User: Which surface of this ASCH domain-containing protein from Alteromonadales does the minibinder cover?

Target: MKLYRGVSEQVPDGIQDNPYIVLPRQPRNSDQNVHEVADEWFAQDFKIRARSQTIFCSTDIEQAKEYSGDYGYLLEITIPDGKACTLIFSEEVNDFLEIEIDISDTKDEQQITNWLQSKAYQSVHKPDDLPKGFEGEVMLYCEQYEVRNI

Starting binder: EREFFDADDEDRVDIRDLAQSLINKGGYDTEFAYALYRAYRRVNYNSDFEDDDSNTINMEELLLVLEKLIEYFGVDEEDLDVDKILEIFRELL

Advisor: It covers an acidic patch that includes the target's E66, D70, D95, E100 and D102, alongside hydrophobic L97 and I101 and the loop around N29. The binder's third helix supplies most contacts. All structures here, and the effects of all mutations, are computed predictions rather than measurements.

User: What does T30→K do in that helix?

Advisor: The binder's T30 has no lasting contact with the target. The mutant is predicted to bind more tightly and becomes the baseline. Lysine forms a salt bridge with the target's D102, probably helped by its length as well as its charge.

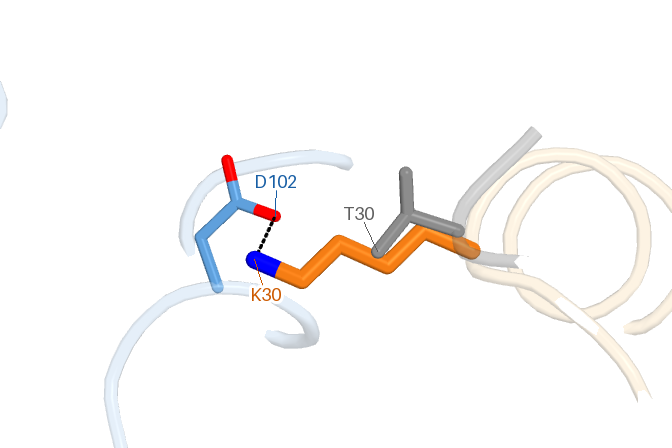
T30→K beside the target's D102, with the old side chain gray, the new one orange and target residues blue. Only one of the repeated predictions is pictured each time, with dashes for its possible hydrogen bonds; some don't hold up in repeat predictions, and the text doesn't count them.

User: And R42→E, further along?

Advisor: R42 pairs with the target's D70, rests against G69 and hydrogen-bonds to the K65 backbone. The mutation is predicted to weaken binding, so it is dropped. Glutamate only lies against the target's E66, and putting acid among acids in place of a salt bridge likely explains the loss.

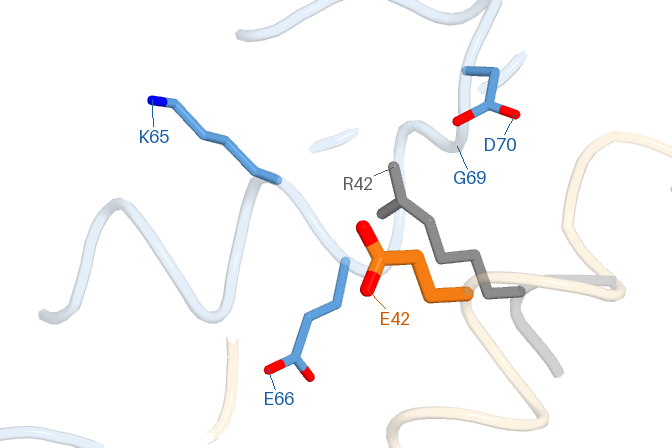
R42→E with the target's K65, E66, G69 and D70.

User: What about R38→L, Y45→W and N55→S together?

Advisor: Helical R38 forms salt bridges with the target's E66 and D95. In the binder's loops, Y45 leans on the target's Y67, and N55 grazes N29 and S30. This mutant ranks lower and is discarded. L38 touches the target's D95 and L97 but cannot pair charges, W45 still meets Y67, and S55 falls out of contact. The binder's R41 also lets go of Y67 and D95. Lost charge pairing is plausible, but no single mutation can be blamed.

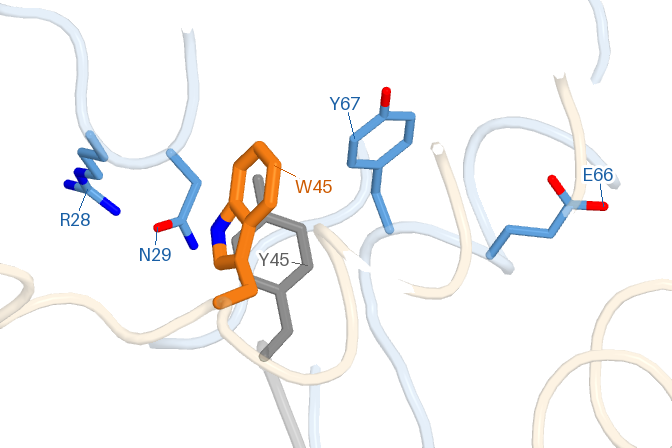
Y45→W with the target's R28, N29, E66 and Y67.

User: How does the loop mutation D51→R fare?

Advisor: D51 makes no regular contact with the target. The mutant ranks about level, so the baseline stays. Arginine only brushes the target's N29, and although the binder's R16 and R41 gain contacts with T106 and E66, no clear benefit follows.

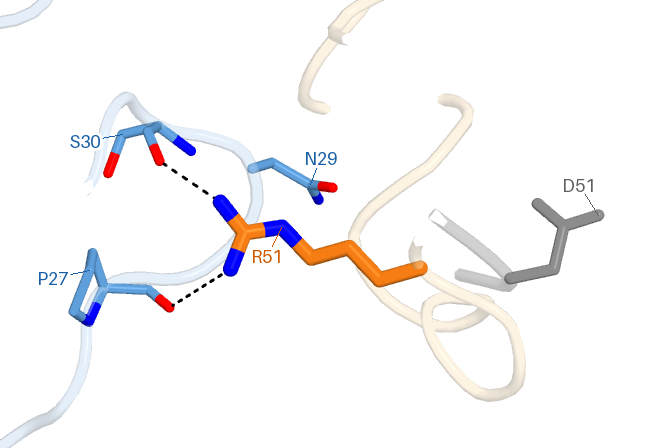
D51→R with the target's P27, N29 and S30, the old binder overlaid on the new pose.

User: What happens with Y34→K?

Advisor: Y34, on the third helix, lies against the target's E98, I101 and D102 and hydrogen-bonds to D102. The modelled interface deteriorates sharply, and tyrosine stays. The mutant cannot be placed reliably, so its contacts are unknown. Presumably a positive charge is a poor substitute for the broad ring.

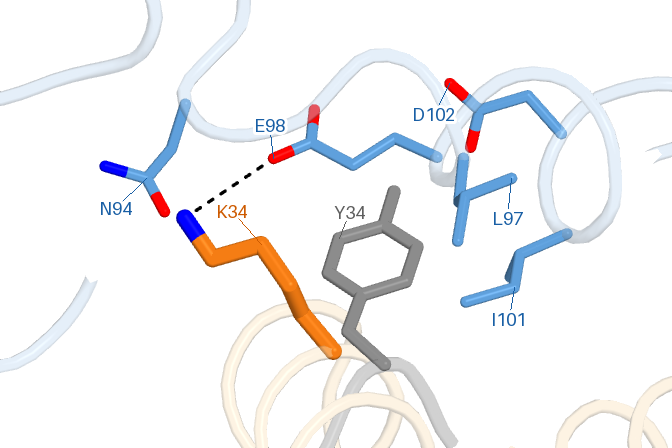
Y34→K with the target's N94, L97, E98, I101 and D102.

User: And F73→A, in the fourth helix?

Advisor: F73 rests on the target's E66. The mutant is expected to be a weaker binder and is set aside. Alanine no longer reaches the target, and the binder's R42 loses its salt bridge to D70, suggesting that the ring helps seat this edge of the interface.

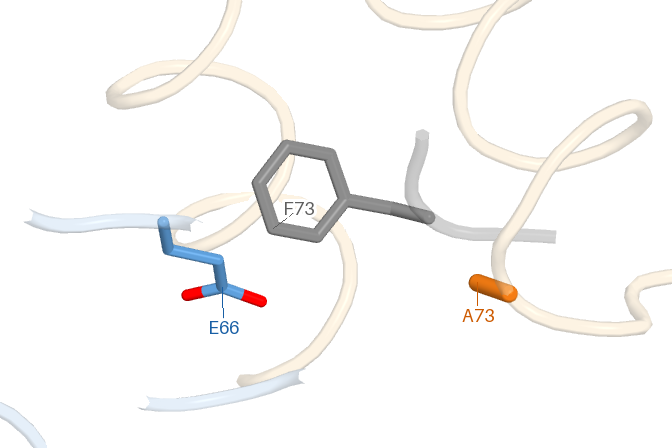
F73→A with the target's E66.

User: What does Y37→L do?

Advisor: Y37, on the third helix, touches the target's L97, E100 and I101 and hydrogen-bonds to E100. The mutant is predicted to bind much more tightly and becomes the baseline. Leucine gives up E100 but keeps L97 and I101, while the binder's R41 leaves L97 and gains a salt bridge to E66. A compact nonpolar side chain probably fits this hydrophobic spot better.

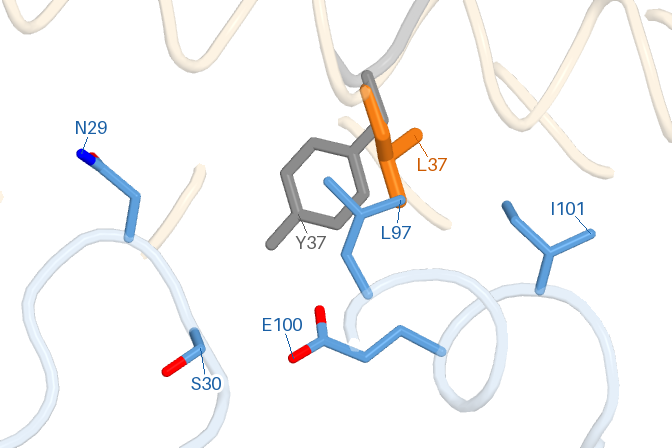
Y37→L with the target's N29, S30, L97, E100 and I101.

User: What about D51→R on this baseline?

Advisor: D51 still has no steady partner on the target. Predicted binding is essentially unchanged, and the mutation is not kept. Arginine finds no partner either.

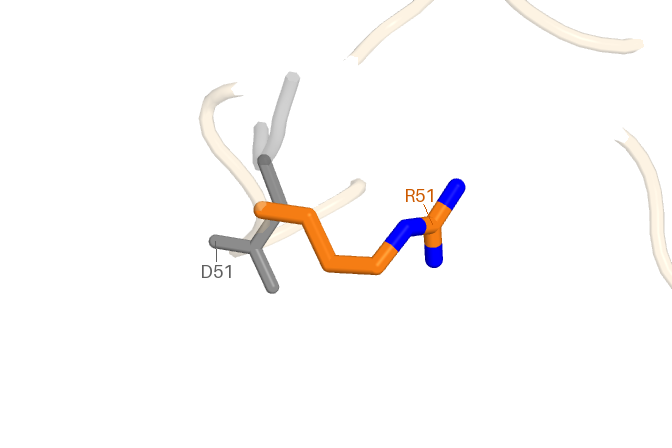
D51→R, with no target residue near enough to draw.

User: And D14→N, I57→T and L80→I together?

Advisor: All three sit in binder loops, without steady target contacts. The modelled interface improves, and all three enter the baseline. The new residues make no steady contacts either. Elsewhere, the binder's Q20 gains hydrogen bonds to the target backbone at E100 and I103, and R42 at E66, while Y34 stops packing against D102. The effect may be an indirect shift in seating, and it cannot be assigned to any one mutation.

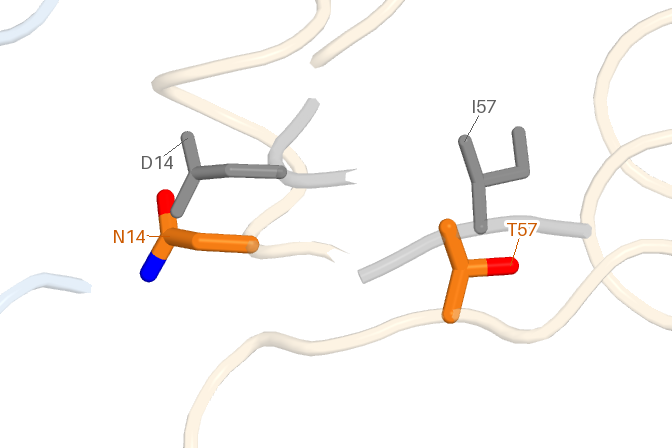
D14→N and I57→T, with no target residue close enough to show.

User: With those in place, what does D51→R do?

Advisor: D51 again lacks a regular target contact. The mutant ranks about the same, leaving the baseline as it is. Arginine now lies against the target's R28, where added contact may offset repulsion between like charges.

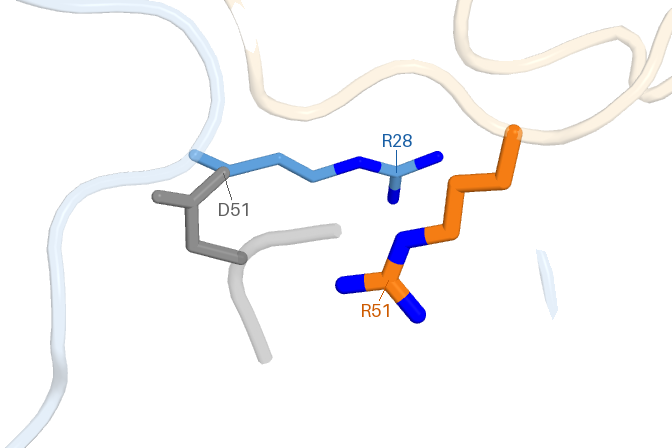
D51→R with the target's R28, the old binder superimposed on the new pose.

User: What about nearby F49→Y?

Advisor: This loop phenylalanine just skims the target's R28. The modelled interface holds roughly steady, and F49 stays. Tyrosine makes no lasting contact, and the binder's R42 loses its hydrogen bond to the E66 backbone at little apparent cost.

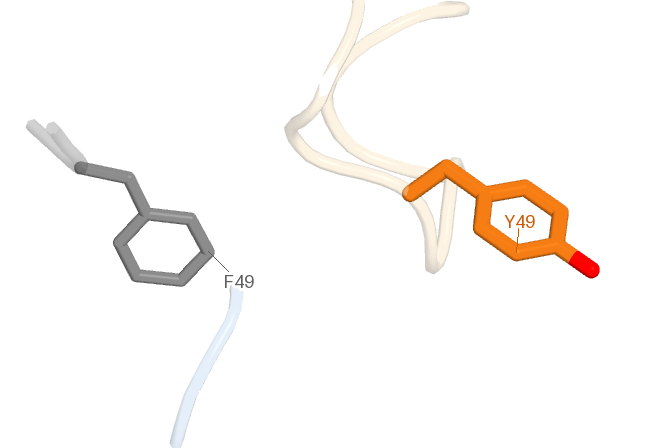
F49→Y, with the old binder overlaid on the new pose and no target residue near enough to draw.

User: How does N55→D turn out?

Advisor: In this baseline, loop residue N55 sits against the target's N29 and S30 and hydrogen-bonds to the S30 backbone. The mutant is predicted to bind more weakly and is dropped. Aspartate loses those contacts, and the binder's N44 loses its backbone hydrogen bond to the target's R28. The neutral amide may matter because it can donate a hydrogen bond, which charged aspartate cannot.

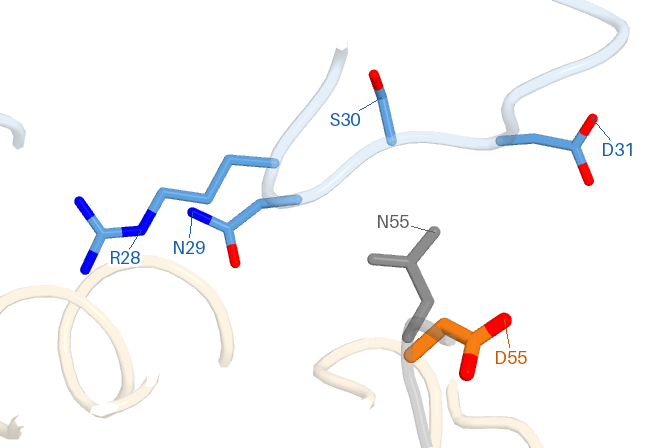
N55→D with the target's R28, N29, S30 and D31.

User: And E50→Q, in the same loop?

Advisor: E50 makes only glancing contact with the target's R28. Expected binding hardly changes, so the baseline stands. Glutamine has no steady partner, suggesting that this charge contributes little.

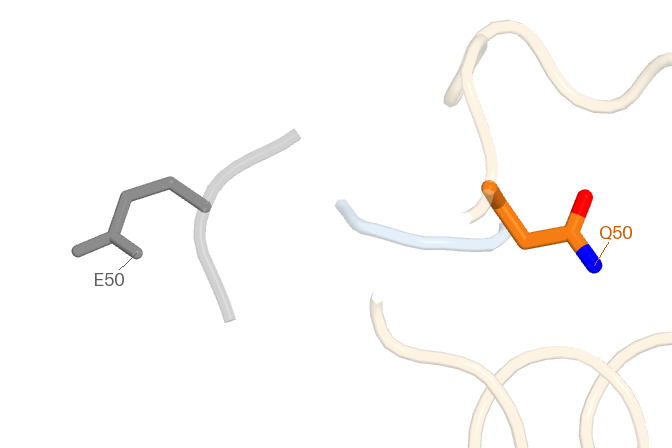
E50→Q, with the old binder superimposed on the new pose and no target residue close enough to show.

User: What does R41→Q do, back on the third helix?

Advisor: R41 forms salt bridges with the target's E66 and D95, hydrogen-bonds to Y67, and lies against Y67 and N29. The mutant is expected to be a far weaker binder, so arginine stays. Glutamine keeps only N29. The binder's R38 also loses L97, and its Y72 trades E66 for a hydrogen bond to D70. Shorter and uncharged, glutamine probably cannot tie the two acids together.

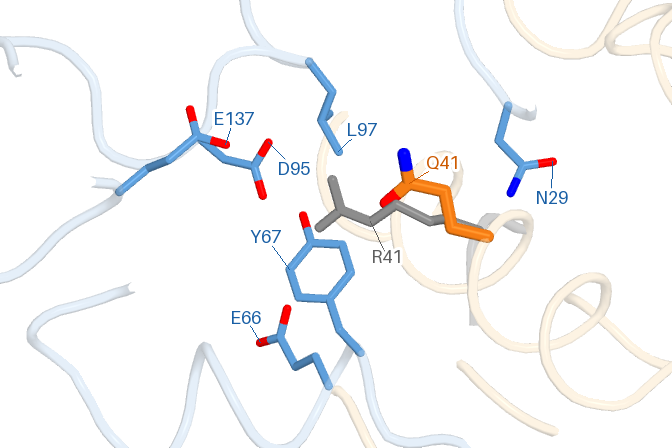
R41→Q with the target's N29, E66, Y67, D95, L97 and E137.

User: And Y34→R?

Advisor: Y34 now rests on the target's E98 and I101 and hydrogen-bonds to D102. The mutation is predicted to weaken binding and is not kept. Arginine retains the packing and forms a salt bridge with D102, but the binder's K30 loses its own bridge there, and Q20 loses its backbone bonds to E100 and I103. As with lysine, a flexible cation seems to seat the helix less well than the ring.

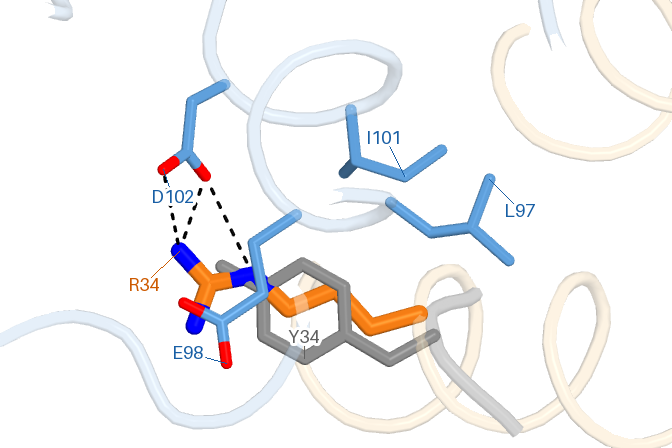
Y34→R with the target's L97, E98, I101 and D102.

User: Which design comes out best?

Advisor: The current baseline, carrying D14→N, T30→K, Y37→L, I57→T and L80→I. It ranks far above the starting binder, and its interface is predicted with confidence.

Final binder: EREFFDADDEDRVNIRDLAQSLINKGGYDKEFAYALLRAYRRVNYNSDFEDDDSNTTNMEELLLVLEKLIEYFGVDEEDIDVDKILEIFRELL

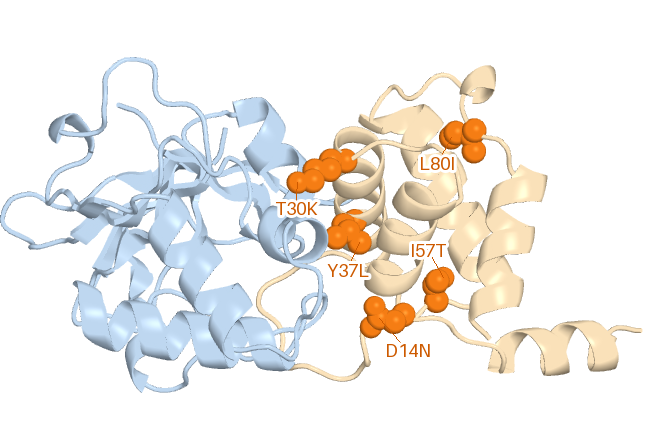
The final complex, with the target pale blue, the binder pale orange and side chains that differ from the start as orange spheres.

User: So what does this target want from a binder?

Advisor: The predictions favor well-placed positive charges along the binder's third helix: R41 between the target's E66 and D95, R42 by D70, and K30 by D102. R38 also pairs with E66 and D95, though it is never mutated alone. The target's L97 and I101 suit compact leucine at binder position 37, while position 34 favors tyrosine over I101 and E98.

At the edges, the predictions favor bulky F73 against the target's E66 and neutral N55 against S30. The binder's R16 and Q20 hydrogen-bond to the target backbone around E100 to I103, but neither is varied.

The changes to avoid, by these predictions, are acids at binder positions 42 or 55, removing the charge at 41, shrinking 73, and lysine or arginine at 34. The mutations tried at 49 to 51 make little computed difference.